Interviewer: The target is the DUF1541 domain-containing protein from Melissococcus plutonius.

Target sequence: MGKLKVGDQVILKADHMPGMKGAKASIIAAKLSNVYQITYTPTNGDSQVTHHKWIIQEEIRKAPKENYLLPSGYEFTCLATHMPHMYLSKAIIENGRFDIAYQVVYEPVNGGGKLMQHKWFIDEEFDMPK

Starting antibody Fv, each chain numbered sequentially: VH: EVQLQESGPSLVKPSQTLSLTCSVTGDSITSNYWSWIRKFPGNKLEYMGYIDLDGGTLYHPSLKSRISITRDTSKNQHYLQLSSVTTEDTATYYCANLLRDYWGEGTLVTVSA VL: DIVLTQSPATLSVTPGDSVSLSCRASQSIDNKLHWYQQKSHESPRLLIKYADERVSGIPSRFSGSGSGTDFTLSINSVETEDFGMYFCQQAYSFSRTFGGGTKLEIK

The predicted pose of the binder on its target:
């Protein structure tokens, strides 16, 4: 039975970061928003990062307050700090959906026990622990 | 297992306020957002609005002046109020969780003098 | 509001036939279209999300296609349990709208 709330334990199916897939995680925040997969150009001059999942509407500079999804190809300045060199990067919407975005704390697989935080996930990126 | 159940009067007079309760079991209403949808005679569905995890609401523009969605987290219930009803508000009313595809059974509300 | 126009209004078929149901949006909604089934005296059930993603547990005879303004739900080899109403719903705008429905009935 898939009930997801703050405090729940989950297994990460997503592989956004090294060691993430299969990691044990706890949900520490949940927020209803537009969630987007993006392409962004790191501010340090590194090559574009494609297919980054997920940022939320609130992390898009000067986003319209309209209650609709921004279309694919929409260009924006990213306010997210999820990854190095992401803040203030130029970015483009690849895909979006109206969903609940989750923040977790997790122990990366083979990460030596160090706890990491990451945002944002959607519920499809979780499995239930056995 | 998540279950939703609508309850409230089946008959409401014109100009009155239609009031319905959605009782949720198997999930906390603060874990998701919850919608009201109605089905008119003739099988037309209308999305009415939602209440989210934090109690924020969004209403369909055509209903904005008449609709209120509220909740009581201690009872794990959310509520629909629709003011100034007319016979055109006669419909089956559903509460639903659209992310998980959970729907109540629906309750028919007839607005008649 | 985004208007969804479903056609045909009624589709009469014999079990085993294959059918296609149409949904047309009044503006581009990207792939943000869902398909629901509603049988008599039951609540709606989600079949397809985001135009072509079949929901877990939905039989493989159901499939969806399309993007932009034109969308299709296909049912390969209709079974007797498939008769009922089918609605499309746009999830592009928070003020979601539904199509008028297609009734799938036995010939």

Designer: All structures and effects on binding here are computed predictions, not measurements.

Interviewer: VH Tyr50 packs against target Leu32 and Phe98. Does Tyr50Ala bring stronger predicted binding than the starting template?

Designer: No, it roughly matches it. Alanine loses both contacts, but VH Leu99 now reaches target Phe98, which may compensate.

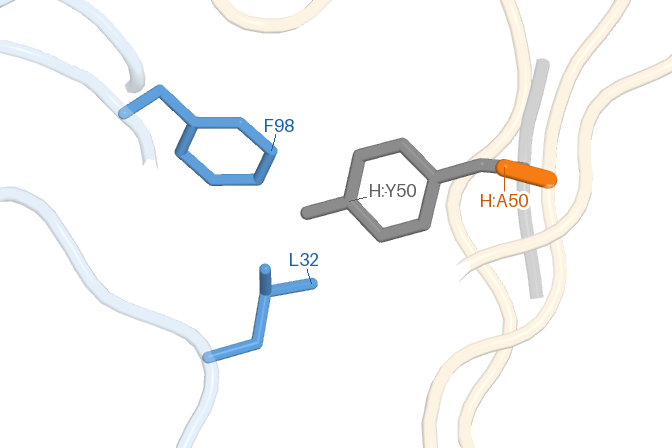
VH Tyr50Ala near target Leu32 and Phe98, with the old side chain gray, the new one orange and target residues blue. Throughout, dashed lines are the polar contacts of just the one model drawn; the description keeps to bonds found in a majority of the models.

Interviewer: VH Asp52 rests against target Leu32. Is predicted binding lower or higher after Asp52Val?

Designer: Much lower, and no reliable complex emerges. Valine looks like a natural partner for leucine, so the contact doesn't explain this. Aspartate may help shape its own loop, CDR-H2.

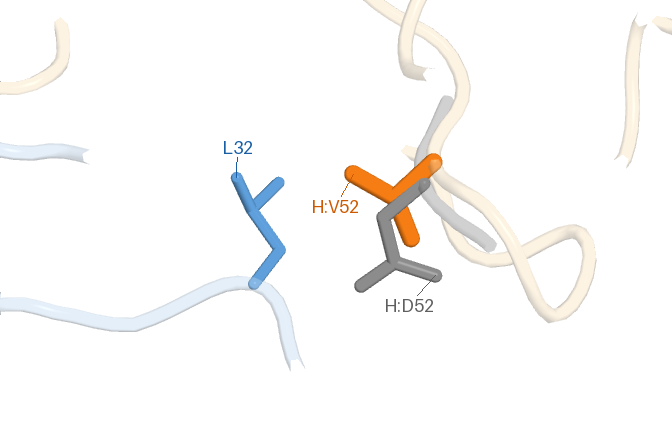
VH Asp52Val beside target Leu32.

Interviewer: VH Leu53 touches target Ala30 and Ile100, and VH Leu99 touches target Asp99 and Ile100. Rate Leu53Trp with Leu99Trp: helps, hurts or neutral?

Designer: The pair hurts predicted binding badly, leaving the docking uncertain. Tryptophan may be too bulky around target Ile100, though either change could be responsible.

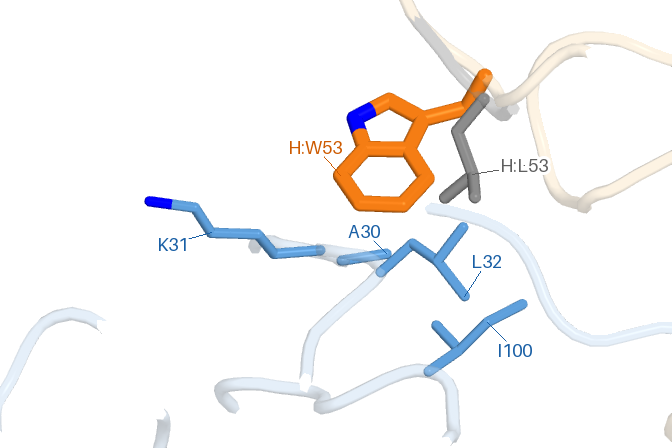
VH Leu53Trp, overlaid on the template's pose, near target Ala30, Leu32 and Ile100.

Interviewer: VH Tyr33 contacts target Leu32 and Phe98, while VL Tyr50 lies against target Arg97. Are VH Tyr33His and VL Tyr50Phe together likely to strengthen binding?

Designer: No, they are predicted to be neutral. Histidine keeps only the Leu32 contact, and phenylalanine still packs against Arg97. Neither hydroxyl seems essential.

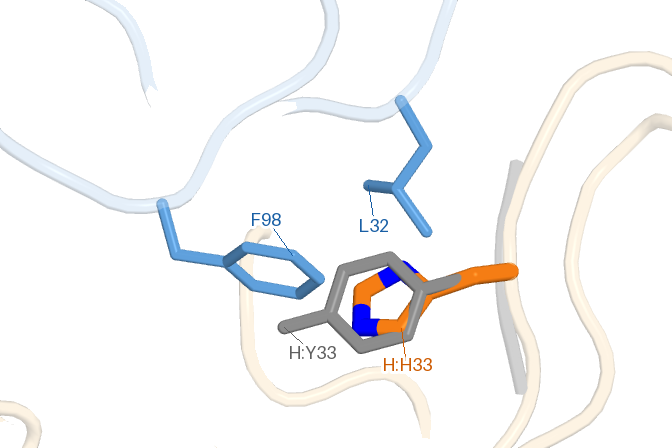
VH Tyr33His beside target Leu32 and Phe98.

Interviewer: VH Tyr102 has no consistent contact with the target. Does Tyr102Phe tend to improve or spoil predicted binding?

Designer: It seems to do neither. Phenylalanine makes no lasting contact either, so removing the hydroxyl probably costs little.

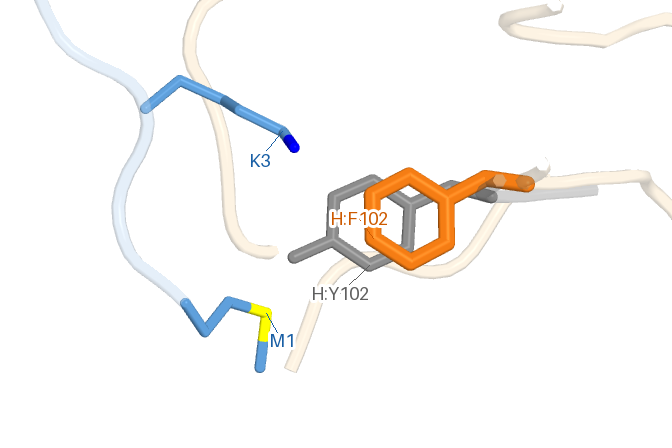
VH Tyr102Phe near target Met1 and Lys3.

Interviewer: Back to VH Leu53, against target Ala30 and Ile100. Is the Leu53Ile variant a stronger binder?

Designer: No, it is predicted to be weaker. Isoleucine touches the same residues, but neighboring VH Asp52 loses target Leu32. Branching closer to the backbone may disturb the loop's fit.

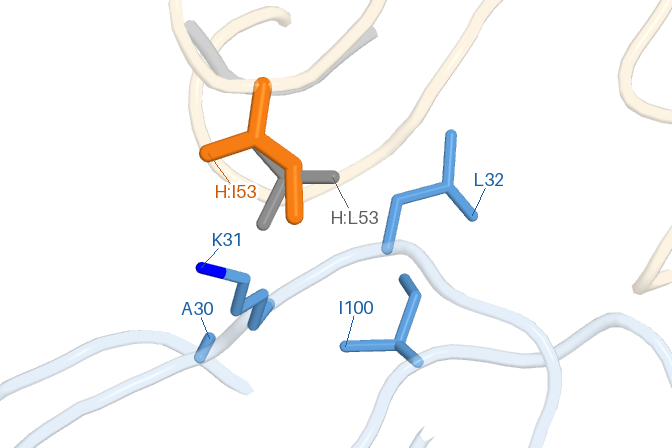
VH Leu53Ile near target Ala30, Leu32 and Ile100.

Interviewer: VH Arg100 packs against target Gly2 and forms a salt bridge with target Asp123. Does Arg100Met bring stronger binding than the template?

Designer: No, predicted binding weakens sharply, with no dependable placement on the target. Methionine is long and flexible but uncharged, which suggests the salt bridge is an anchor.

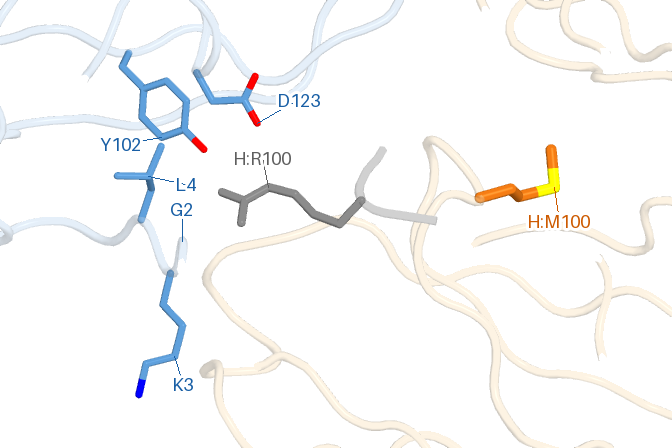
VH Arg100Met, overlaid on the template's pose, near target Gly2 and Asp123.

Interviewer: VL Tyr50 packs against target Arg97. Is predicted binding lower or higher after Tyr50Trp?

Designer: Essentially the same. Tryptophan keeps the contact. Aromatic faces pair well with arginine, and any of these rings seems to serve.

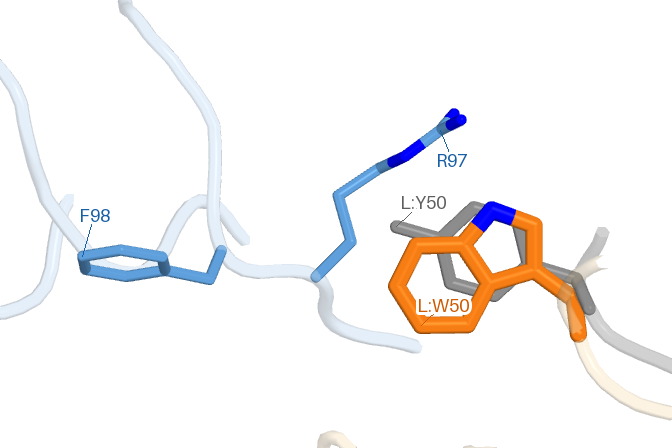
VL Tyr50Trp beside target Arg97 and Phe98.

Interviewer: VL Lys32 packs against target Leu69 and Gly96, and hydrogen-bonds to target Asn95 and the Gly96 backbone. How do you rate Lys32Ser?

Designer: It helps predicted binding, and this variant becomes the template. Serine only grazes Leu69 and Gly96. However, VL Asp30 gains a hydrogen bond to the target Ser72 backbone, VH Arg100 pairs with target Asp99, and VL Lys49 no longer sits near the like charge of target Arg97. A shorter side chain may let the whole interface settle better.

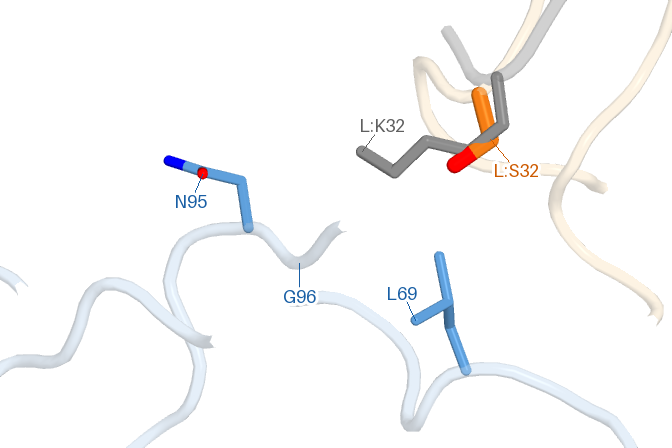
VL Lys32Ser near target Leu69, Asn95 and Gly96.

Interviewer: With VL Ser32 just brushing target Leu69 and Gly96, is Ser32Gly likely to strengthen binding?

Designer: No, it is predicted to weaken it. Glycine makes no stable contact, and VL Lys49 loses its salt bridge with target Glu124 and again approaches target Arg97. Glycine may leave the loop too flexible.

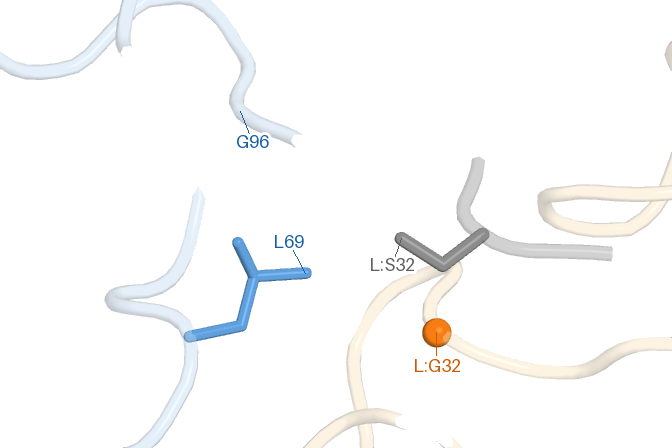
VL Ser32Gly near target Leu69 and Gly96.

Interviewer: VH Asn32 now skims target Ile100, and VH Tyr33 packs against target Leu32, Phe98 and Ile100. Do Asn32Thr and Tyr33Leu together improve or spoil predicted binding?

Designer: They improve it, and both enter the template. Threonine still skims Ile100, while leucine keeps Leu32 and Phe98. VH Leu99 regains target Ile100, and VH Leu58 reaches target Asn67. Leucine may fit this hydrophobic patch more neatly, but neither change can be credited alone.

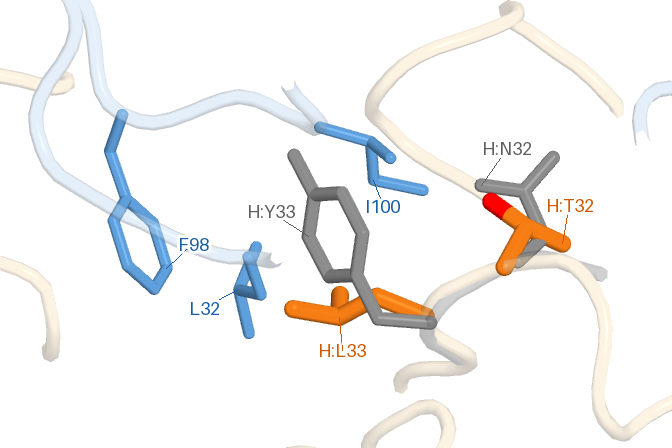
VH Asn32Thr and Tyr33Leu near target Leu32, Phe98 and Ile100.

Interviewer: VL Asp30 hydrogen-bonds to the side chain and backbone of target Ser72. Is the Asp30Met variant a stronger binder?

Designer: No, the prediction is weaker. Methionine spreads over target Leu69, Pro71 and Ser72, but that packing apparently cannot replace the hydrogen bonds.

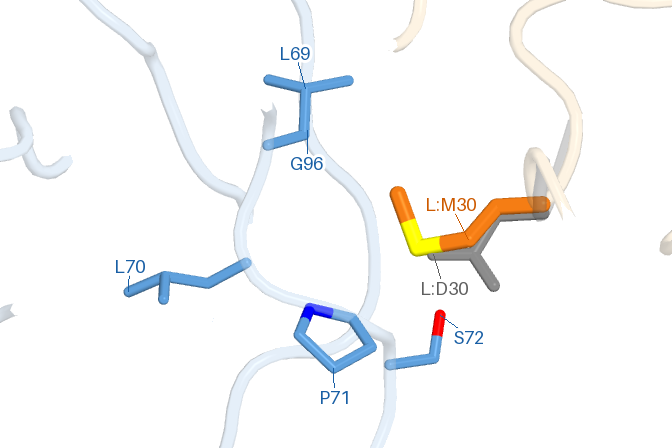
VL Asp30Met near target Leu69, Pro71 and Ser72.

Interviewer: VL Ser32 still makes only light contact with target Leu69 and Gly96. Does Ser32Phe bring stronger binding than the template?

Designer: No, predicted binding falls steeply. The ring packs against both, but VL Tyr92 loses a hydrogen bond to the Leu69 backbone, and VL Lys49 nears target Arg97 again. Given lysine and glycine too, this site seems to suit a small side chain, rather than a large one or none.

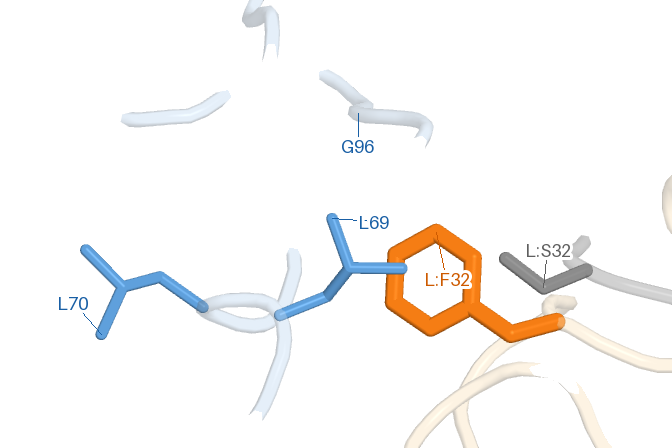
VL Ser32Phe near target Leu69 and Gly96.

Interviewer: VL Asp30 bonds to target Ser72, and VL Tyr50 lies against target Arg97. Is predicted binding lower or higher after Asp30Tyr with Tyr50Pro?

Designer: Far lower. The new tyrosine rests on target Pro71 without the Ser72 bonds, and proline makes no persistent contact. Salt bridges from VL Lys49 to target Glu124 and VL Glu53 to target Arg97 also vanish. Either change could be to blame.

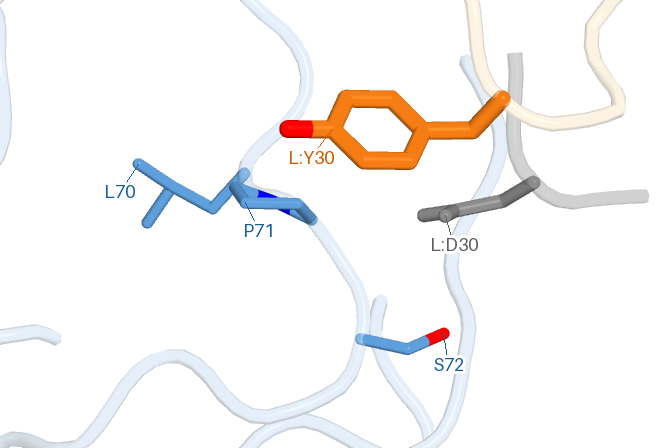
VL Asp30Tyr near target Pro71 and Ser72.

Interviewer: Take VL Tyr50 alone, packed against target Arg97. Does Tyr50Asp help, hurt or make no difference?

Designer: It hurts predicted binding severely, even though aspartate forms a salt bridge with Arg97. VL Lys49 also ends up near that arginine. Since phenylalanine and tryptophan are tolerated, a broad ring probably matters more here than an opposite charge.

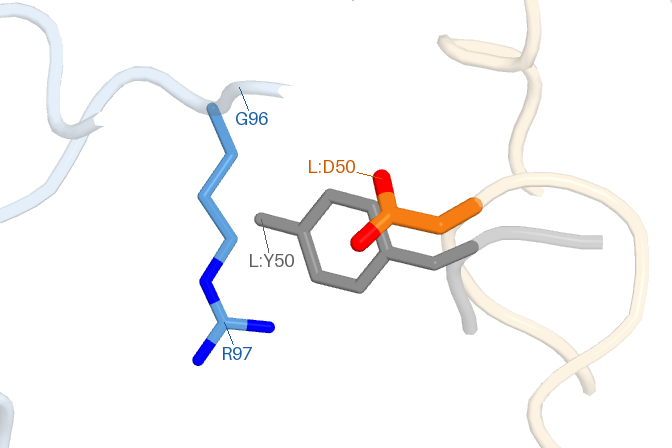
VL Tyr50Asp near target Gly96 and Arg97.

Interviewer: VL Phe94 packs against target Asn34, Asn67, Tyr68 and Phe98, with a backbone-to-backbone hydrogen bond to Asn67. Is Phe94Arg likely to strengthen binding?

Designer: Yes, that is the prediction, so it joins the template. Arginine keeps the backbone bond and the packing on Asn67 and Phe98, and adds a hydrogen bond to Asn34. VL Ile2 and Ser93 take over contact with target Tyr68. A long stem with a polar tip probably suits this partly polar site.

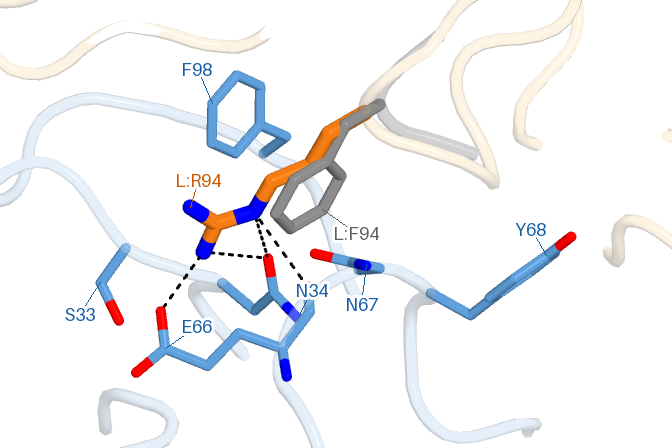
VL Phe94Arg near target Asn34, Asn67, Tyr68 and Phe98.

Interviewer: Which design comes out best overall?

Designer: That one, carrying VH Asn32Thr and Tyr33Leu with VL Lys32Ser and Phe94Arg. It is predicted to bind far better than the start, with a confidently modelled interface.

Its sequence is: VH: EVQLQESGPSLVKPSQTLSLTCSVTGDSITSTLWSWIRKFPGNKLEYMGYIDLDGGTLYHPSLKSRISITRDTSKNQHYLQLSSVTTEDTATYYCANLLRDYWGEGTLVTVSA VL: DIVLTQSPATLSVTPGDSVSLSCRASQSIDNSLHWYQQKSHESPRLLIKYADERVSGIPSRFSGSGSGTDFTLSINSVETEDFGMYFCQQAYSRSRTFGGGTKLEIK

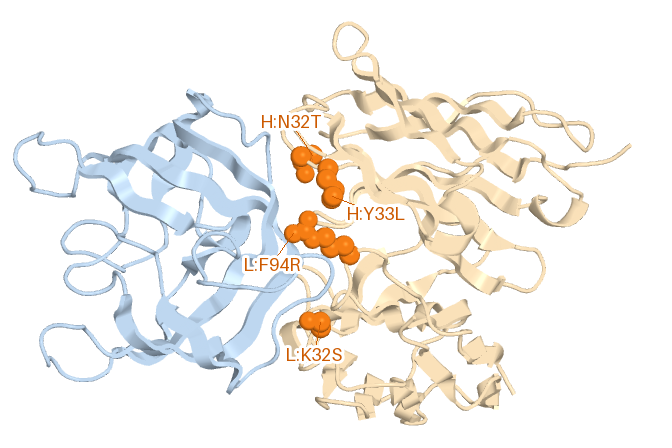
The final complex, with the target pale blue, the binder pale orange and side chains that differ from the start as orange spheres.

Interviewer: What does this target want from a binder?

Designer: The predictions favor moderately sized hydrophobic side chains over target Ala30, Leu32, Phe98 and Ile100, supplied by leucines at VH 33, 53 and 99. They favor keeping VH Asp52, a positive VH Arg100 against target Asp123, and an aromatic ring at VL 50 against target Arg97. Along the target's loop from Asn67 to Ser72, they favor hydrogen bonds from VL Asp30 and the backbones of VL 92 and 94, with a small serine at VL 32 and arginine at VL 94 reaching target Asn34.

They disfavor valine at VH 52, isoleucine at VH 53, paired tryptophans at VH 53 and 99, and bulk or glycine at VL 32. They also warn against giving up the charge at VH 100, trading the hydrogen bonds of VL Asp30 for packing, or trading the ring at VL 50 for a salt bridge.